A binder for this OB-fold nucleic acid binding domain-containing protein from Chloroflexota faces a surface of mixed chemistry, with greasy and charged side chains spread over helices, strands and loops. Covering hydrophobic groups is favorable, but any polar group stripped of water needs a new partner.

Target sequence: MGVYALVKTVSRRLESIVMSLTDALPPYNVVQGALNSKETSPDGTCYFYVAAAKIEVDEATFGMLEVGDMLKVRYTRGDRAINIDRYVPLNGQE

The starting design, an 89-residue minibinder: QEIIRINARPDPARKLRLARELAGLDDEEFAELQELLPERVREVRREGRDYHARLEREEREDGDLSAYTNLPETPEDLYERLLAAAAAA

Backbone model:
């Protein structure tokens, strides 16, 4: 009973809520590379694959960028994009 | 080269799901959440300081990283915002 009964185990539900609430907090991850592929999951969530990362993006961003675009993506520890820089060559080669 | 920056937009469905989760907590669960947030924010703050120190070293060694050194808010500001959001749900 004693110590074991007094030790609280954080439920997966509360842990998930804490992660969601703190998802916007730094530090952020950064990856750079070509947009390798993009997909929409059955539930409608949009994803980019850049280098080794699978990154959730909003629908508007999903539609603005195409496979092959050179990107630098800043994203949260929950794999949600904060911002994306697209690099466009000035000499007309892409 | 030209750089076009795209900032993330709010996801209303995600916000609604989070609001529903918070509203569904009983008093004991909400009290436990409030106890967990300060510990999590302190952890994230320490990680953020290590991250910032790493960026300063990399800027000194590898050139200009200024486009990515601006943090949107301090961990303390975000913590106060998160507490306000949790209380409002």
């Amino acid at each position: 009973m004693g110590v074991y009964a007094l030790v609280k185990t954080v439920s997966r539900r509360l842990e998930s809520i804490v992660m969601s609430l703190t998802d916007a907090l730094p530090p952020y991850n950064v990856v750079q590379g070509a947009l390798n592929s993009k997909e929409t999951s059955p539930d409608g969530t949009c994803y980019f694959y850049v280098a080794a990362a699978k990154i959730e993006v909003d629908e508007a961003t999903f539609g603005m960028l195409e496979v092959g675009d050179m990107l630098k993506v800043r994203y949260t520890r929950g794999d949600r994009a904060i911002n994306i820089d697209r690099y466009v060559p000035l000499n007309g080669q892409e | 080269q030209e750089i076009i920056r795209i900032n993330a937009r709010p996801d209303p469905a995600r916000k609604l799901r989070l609001a529903r989760e918070l509203a569904g907590l009983d008093d004991e669960e909400f009290a436990e959440l409030q106890e967990l947030l300060p510990e999590r924010v302190r952890e994230v703050r320490r990680e953020g300081r290590d991250y910032h120190a790493r960026l300063e070293r990399e800027e000194r060694e590898d050139g200009d990283l200024s486009a990515y050194t601006n943090l949107p808010e301090t961990p303390e500001d975000l913590y106060e915002r998160l507490l306000a959001a949790a209380a409002a749900a």

Every structure and every effect on binding described here came from computational prediction, with nothing measured. Each mutant was compared with its parent, the best design up to that point. All substitutions were in the binder, and target residues are always labelled as such.

## Mutant 1: strand, loop and helix

Ile6Leu, Gly24Leu, Glu47Asp and Tyr51Phe together were predicted to impair binding. They lay in the first strand, a loop and the second helix. Neither this mutant nor the starting design could be placed reliably on the target, so contacts offered no explanation.

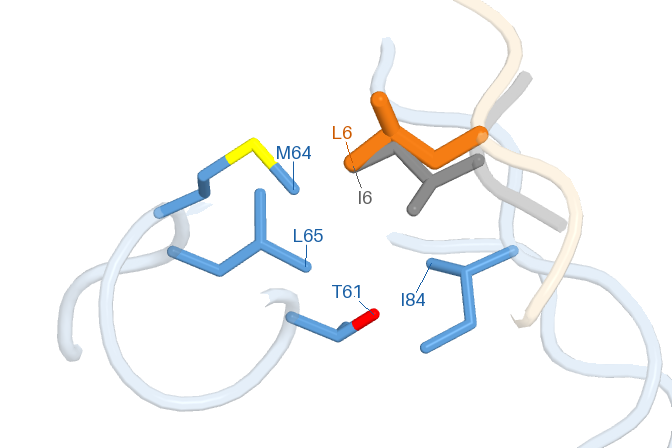
Ile6Leu near target Thr61, Met64, Leu65 and Ile84, with the old side chain gray, the new one orange and target residues blue. Dashes in these pictures mark polar contacts in a single prediction; the text follows the consensus of the predictions, so the two can differ.

## Mutant 2: position 51

Tyr51Ser left predicted affinity about the same. Trading an aromatic ring for a small polar group in the second helix still gave no dependable binding mode, so this said little about the position.

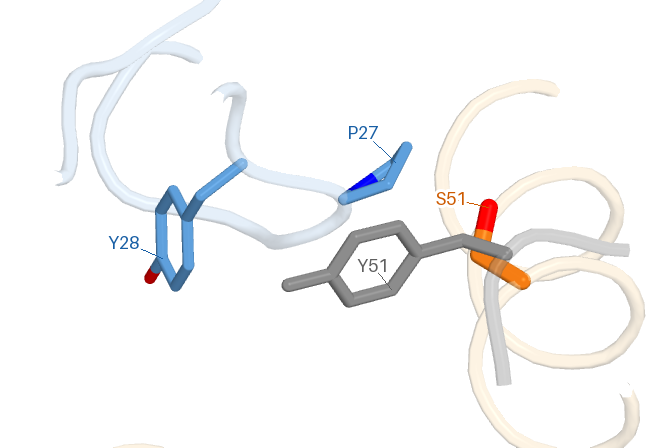
Tyr51Ser with target Pro27 and Tyr28.

## Mutant 3: position 68

Tyr68Phe ranked level with the parent. It removed a hydroxyl from a loop residue, and the placement of the binder stayed uncertain.

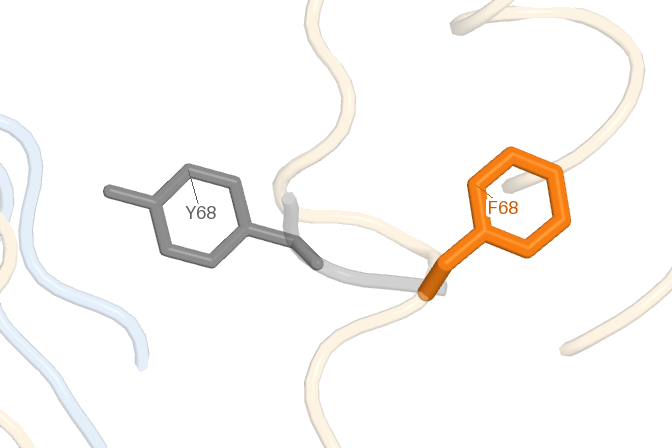
Tyr68Phe, with the old binder laid onto the new pose and no target residue close enough to draw.

## Mutant 4: position 9

Arg9Lys made no appreciable difference to predicted binding. This loop substitution kept the positive charge. The backbone of Lys9 hydrogen-bonded to target Asp58, but the parent had no reliable pose for comparison.

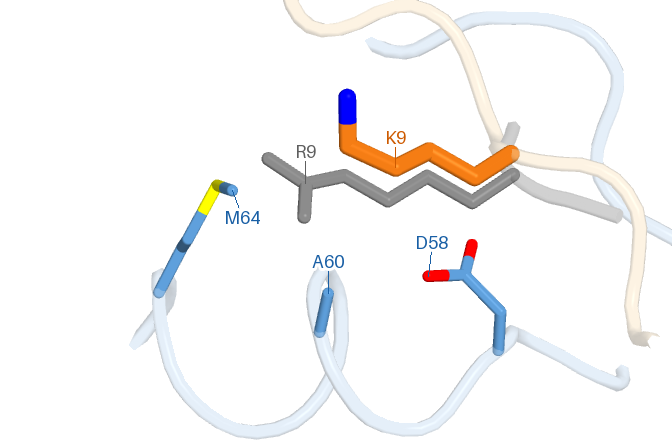
Arg9Lys with target Asp58, Ala60 and Met64.

## Mutant 5: position 21

With Glu21Gln, predicted affinity was essentially unchanged. Neutralizing this acid in the first helix left the binding mode unresolved, and the starting design remained the parent.

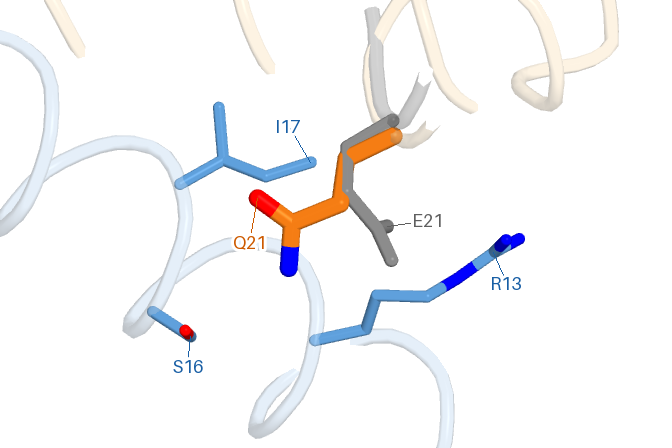
Glu21Gln with target Arg13, Ser16 and Ile17.

## Mutant 6: strand, loop and third helix

Ile4Arg, Thr74Arg, Leu78Tyr and Tyr79Phe together were expected to enhance affinity greatly, and this mutant became the parent.

A defined interface now appeared. In the third helix, Tyr78 hydrogen-bonded to the backbone of target Leu21 and rested against target Ala24, while Phe79 lay against target Thr22, Ala24 and Leu25. This largely nonpolar patch plausibly suited aromatic rings. In the strand, Arg4 paired backbone to backbone with target Arg86, despite their like charges. Arg74, in a loop, made no stable contact. No single substitution could be credited from this comparison.

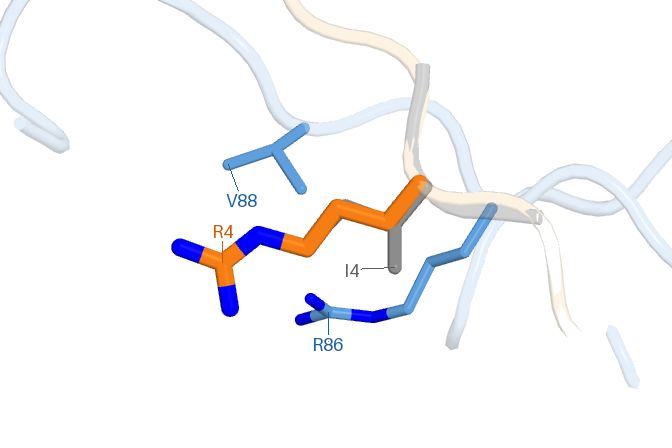
Ile4Arg with target Arg86 and Val88.

## Mutant 7: position 75

Pro75Asp lowered predicted affinity. Pro75, in the third helix, had sat against target Leu25, whereas aspartate only grazed target Pro26. Tyr78 also lost contact with target Ala24, and Ala8 with target Ala81. A carboxylate was probably a poor substitute for a nonpolar ring beside leucine.

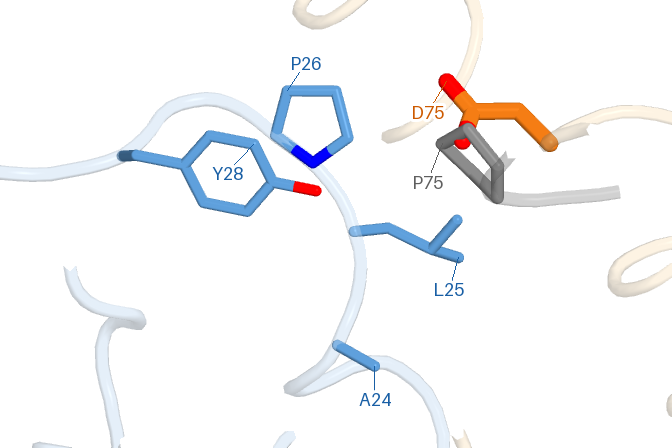
Pro75Asp with target Ala24, Leu25, Pro26 and Tyr28.

## Mutant 8: position 78

Tyr78His was predicted to impair binding severely. The model could no longer place the binder with confidence. Histidine is shorter and less hydrophobic than tyrosine, and probably could not both reach the backbone of target Leu21 and cover target Ala24.

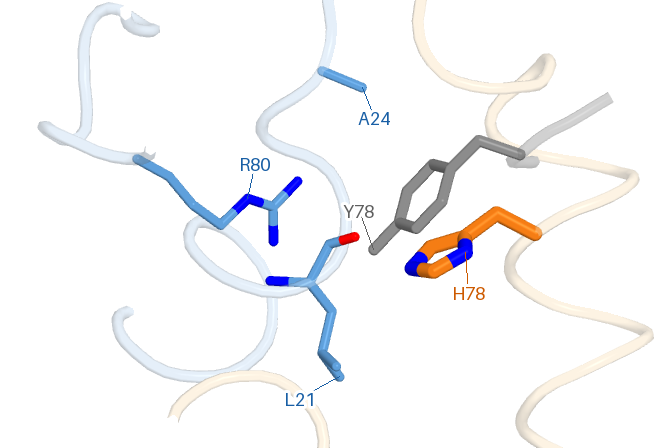
Tyr78His laid onto the parent's pose, with target Leu21, Ala24 and Arg80.

## Mutant 9: strand and second helix

Ile3Leu, Arg5Glu, Ile6Ala and Tyr51Ile together ranked far lower, and the defined pose disappeared.

In the parent, Ile3 had touched target Asp85 and Tyr87, and Arg5 had formed a salt bridge with target Asp85. Ile6 had nestled against target Thr61, Met64 and Leu65, and Tyr51 against target Pro26 and Pro27. Putting an acid opposite aspartate and shrinking a hydrophobic anchor were both plausible causes, but neither was tested alone.

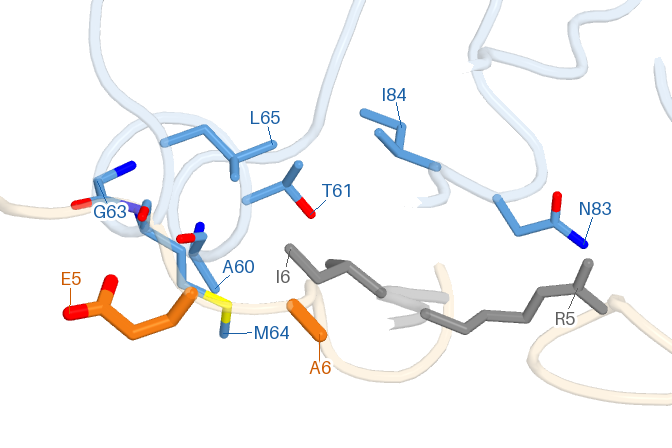
Ile6Ala and Arg5Glu laid onto the parent's pose, with target Thr61, Met64, Leu65, Asn83 and Ile84.

## Mutant 10: position 44

The modelled interface improved with Val44Leu, which was carried forward. From the second helix, valine had reached only target Leu25, while the longer leucine also met target Thr22. Elsewhere, Leu37 gained contact with target Val18 and Pro75 with target Ala24, although Lys15 left target Leu21. The extra carbon probably filled space along the target's helix.

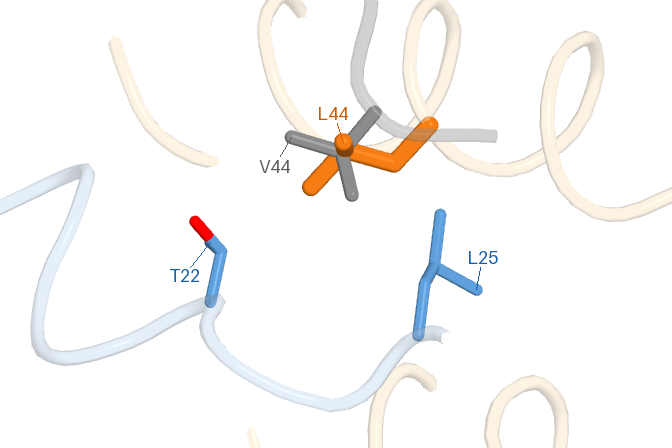
Val44Leu with target Thr22 and Leu25.

## Mutant 11: strand and first two helices

Combining Glu2Arg, Ala23Tyr, Leu44Val and Glu56Lys sharply decreased predicted affinity.

Glu2 had paired with the backbone of target Val88, but Arg2 only brushed target Asp85, Arg86 and Tyr87, and neighboring strand contacts rearranged. Val44 gave up target Thr22, undoing the previous gain. Tyr23 kept its backbone hydrogen bond to target Arg13 and added contact with target Ile17, while position 56 stayed clear of the target. New contacts alone were thus no guide to the outcome.

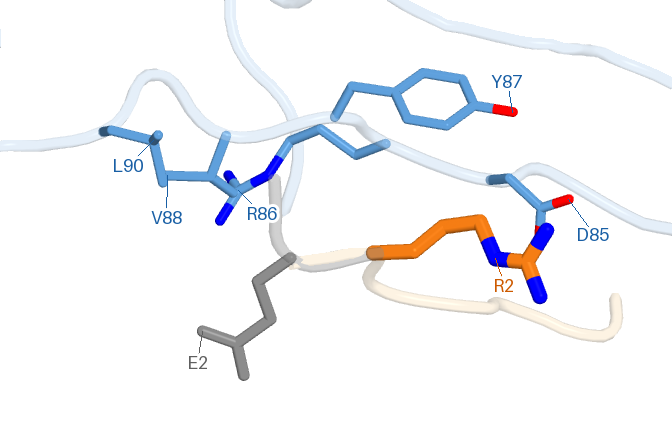
Glu2Arg with target Asp85, Arg86, Tyr87, Val88 and Leu90.

## Mutant 12: position 32

Glu32Ala had no clear effect on predicted binding. Glutamate in the second helix had leaned on target Leu14, which alanine scarcely reached. Meanwhile, Lys15 met target Leu21 and Leu71 met target Tyr28. Either these contacts compensated or the glutamate had contributed little.

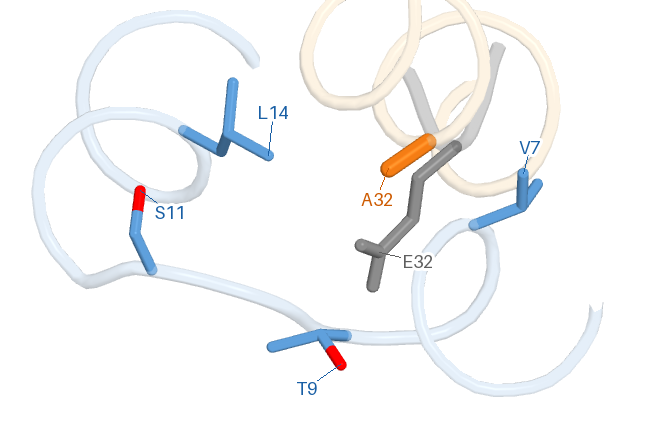
Glu32Ala with target Val7, Thr9, Ser11 and Leu14.

## Mutant 13: position 9

The modelled interface deteriorated markedly with Arg9Val. The backbone hydrogen bond from this loop position to target Asp58 vanished, the binder shifted, and Glu2 lost its pairing with target Val88.

Both arginine and lysine had supported the bond to target Asp58. Valine, which branches close to the backbone, may have distorted the loop, and it also removed a positive charge near that acid.

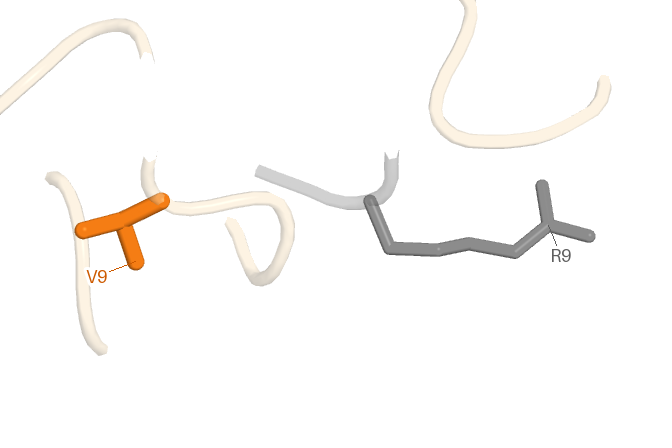
Arg9Val, with the old binder laid onto the new pose and no target residue close enough to draw.

## Mutant 14: position 8

Ala8Ile was predicted to improve binding substantially, and the mutant became the parent.

Alanine in this strand position had touched target Ala81 and Ile82. Isoleucine kept the backbone pairing with target Ile82, and lay against target Val57, Asp58, Thr61, Ala81 and Ile84. It probably filled a largely hydrophobic hollow that a methyl group had left open, and its branched shape suits a strand. Several contacts changed elsewhere, including the loss of a salt bridge between Lys15 and target Glu56.

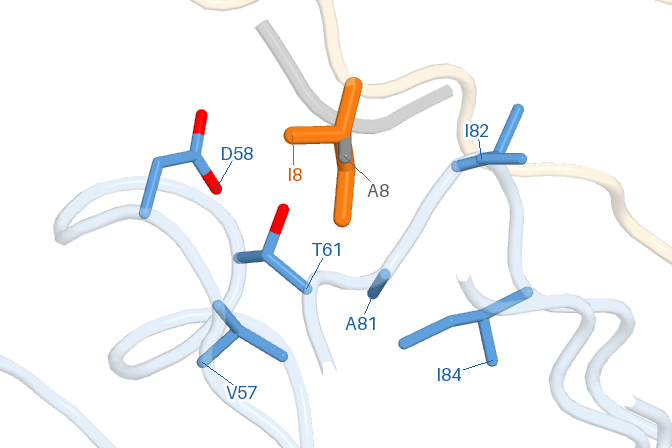
Ala8Ile with target Val57, Asp58, Thr61, Ala81, Ile82 and Ile84.

## Mutant 15: position 16

Leu16Val was expected to reduce affinity greatly. Leucine in the first helix had made only glancing contact with target Leu21, and valine made none that lasted. Yet the pose moved and the strand slipped register, so that Glu2 paired with target Leu90 and Arg4 with target Val88.

So faint a lost contact did not explain this. Valine, smaller and less suited to helices, may have disturbed the binder's own fold.

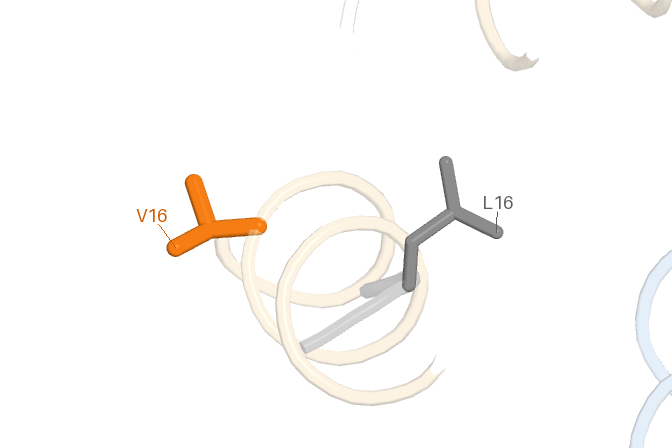
Leu16Val, with the old binder laid onto the new pose and no target residue close enough to draw.

## Mutant 16: position 2

Glu2Arg ranked about the same as the parent. Arginine lost the contact with target Leu90 but kept the backbone pairing with target Val88, which needs no particular side-chain charge. This suggested that Glu2Arg alone did not account for the decline in mutant 11, although the parents differed.

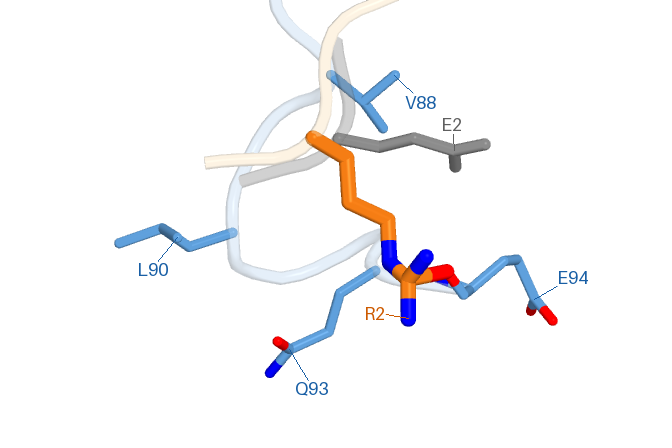
Glu2Arg with target Val88, Leu90, Gln93 and Glu94.

## Mutant 17: position 7

Predicted affinity fell steeply with Asn7Glu. Both side chains only skimmed target Ile82 and Asn83, so local contacts did not explain the result. The pose shifted, however, and neighboring Ile8 lost target Val57. A new charge in the paired strand may have unsettled that anchor.

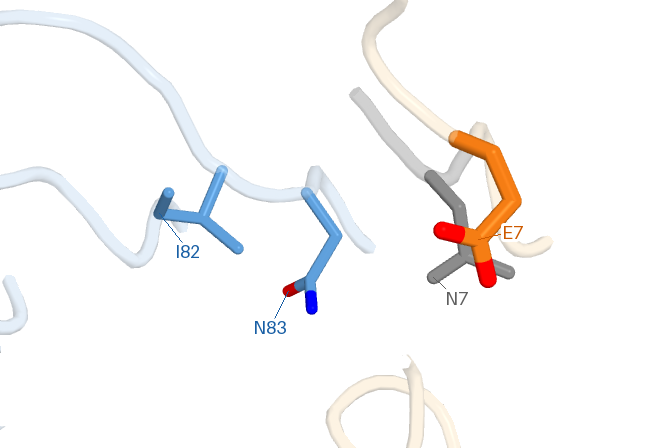
Asn7Glu with target Ile82 and Asn83.

## Mutant 18: terminus and two helices

Gln1Met, Glu32Leu, Pro75Asp and Tyr78Leu together ranked much lower.

Met1 lost glutamine's contact with target Tyr87, while Leu32 touched target Val10 as well as Leu14. Asp75 gave up proline's close fit against target Ala24 and Leu25. Leu78 still met target Ala24 but had no hydroxyl to offer the backbone of target Leu21. The strand again slipped register. The changes at 75 and 78 echoed mutants 7 and 8, though their shares could not be separated.

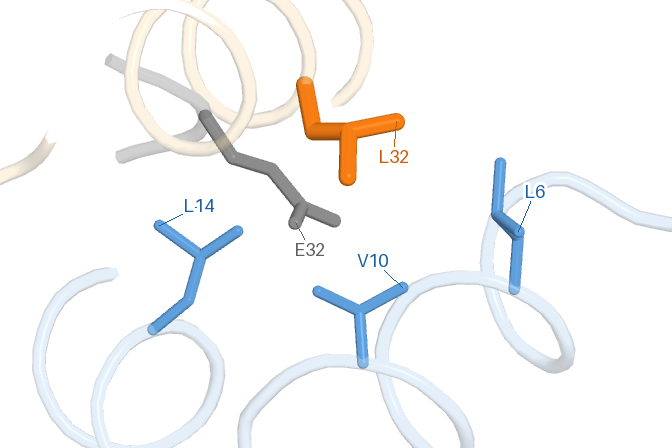
Glu32Leu, with the old binder laid onto the new pose, near target Leu6, Val10 and Leu14.

## The final design

Mutant 14 was the best overall, with a confidently modelled interface and far higher predicted affinity than the start. It carried Ile4Arg, Ala8Ile, Val44Leu, Thr74Arg, Leu78Tyr and Tyr79Phe.

Final sequence: QEIRRINIRPDPARKLRLARELAGLDDEEFAELQELLPERVRELRREGRDYHARLEREEREDGDLSAYTNLPERPEDYFERLLAAAAAA

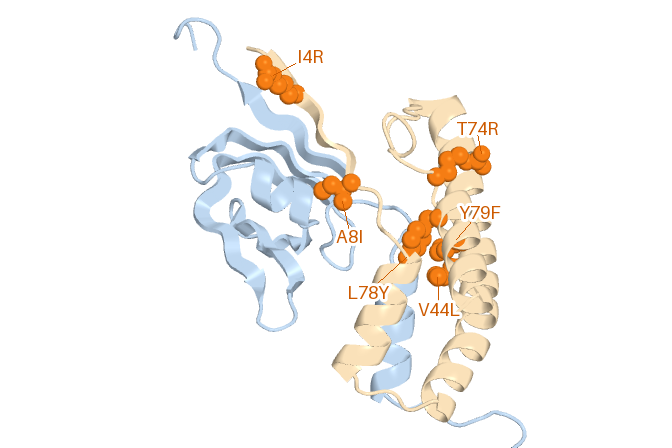
The final complex, with the target pale blue, the binder pale orange and side chains that differ from the start as orange spheres.

## What the predictions favored

The predictions favored a binder strand paired in register with the target's, joining positions 2, 4, 6 and 8 to target Val88, Arg86, Ile84 and Ile82. A branched hydrophobic residue at 8 had the clearest support. Ile6 against target Leu65 and Arg5 opposite target Asp85 also fitted, though neither was varied alone.

They also favored nonpolar cover for the target's stretch from Leu14 to Leu25. Leucine at 44 ranked above valine, alongside the untested Leu33, Leu36, Leu37 and Leu82. Pro75, Tyr78 and Phe79 completed this patch, with position 78 apparently needing a long aromatic side chain that could hydrogen-bond to the target's backbone.

Positions 2 and 32 tolerated arginine and alanine, respectively. The predictions argued against acids at 7 and 75, valine at 9 and 16, and histidine at 78. Even residues that scarcely touched the target, such as Asn7 and Leu16, appeared worth preserving.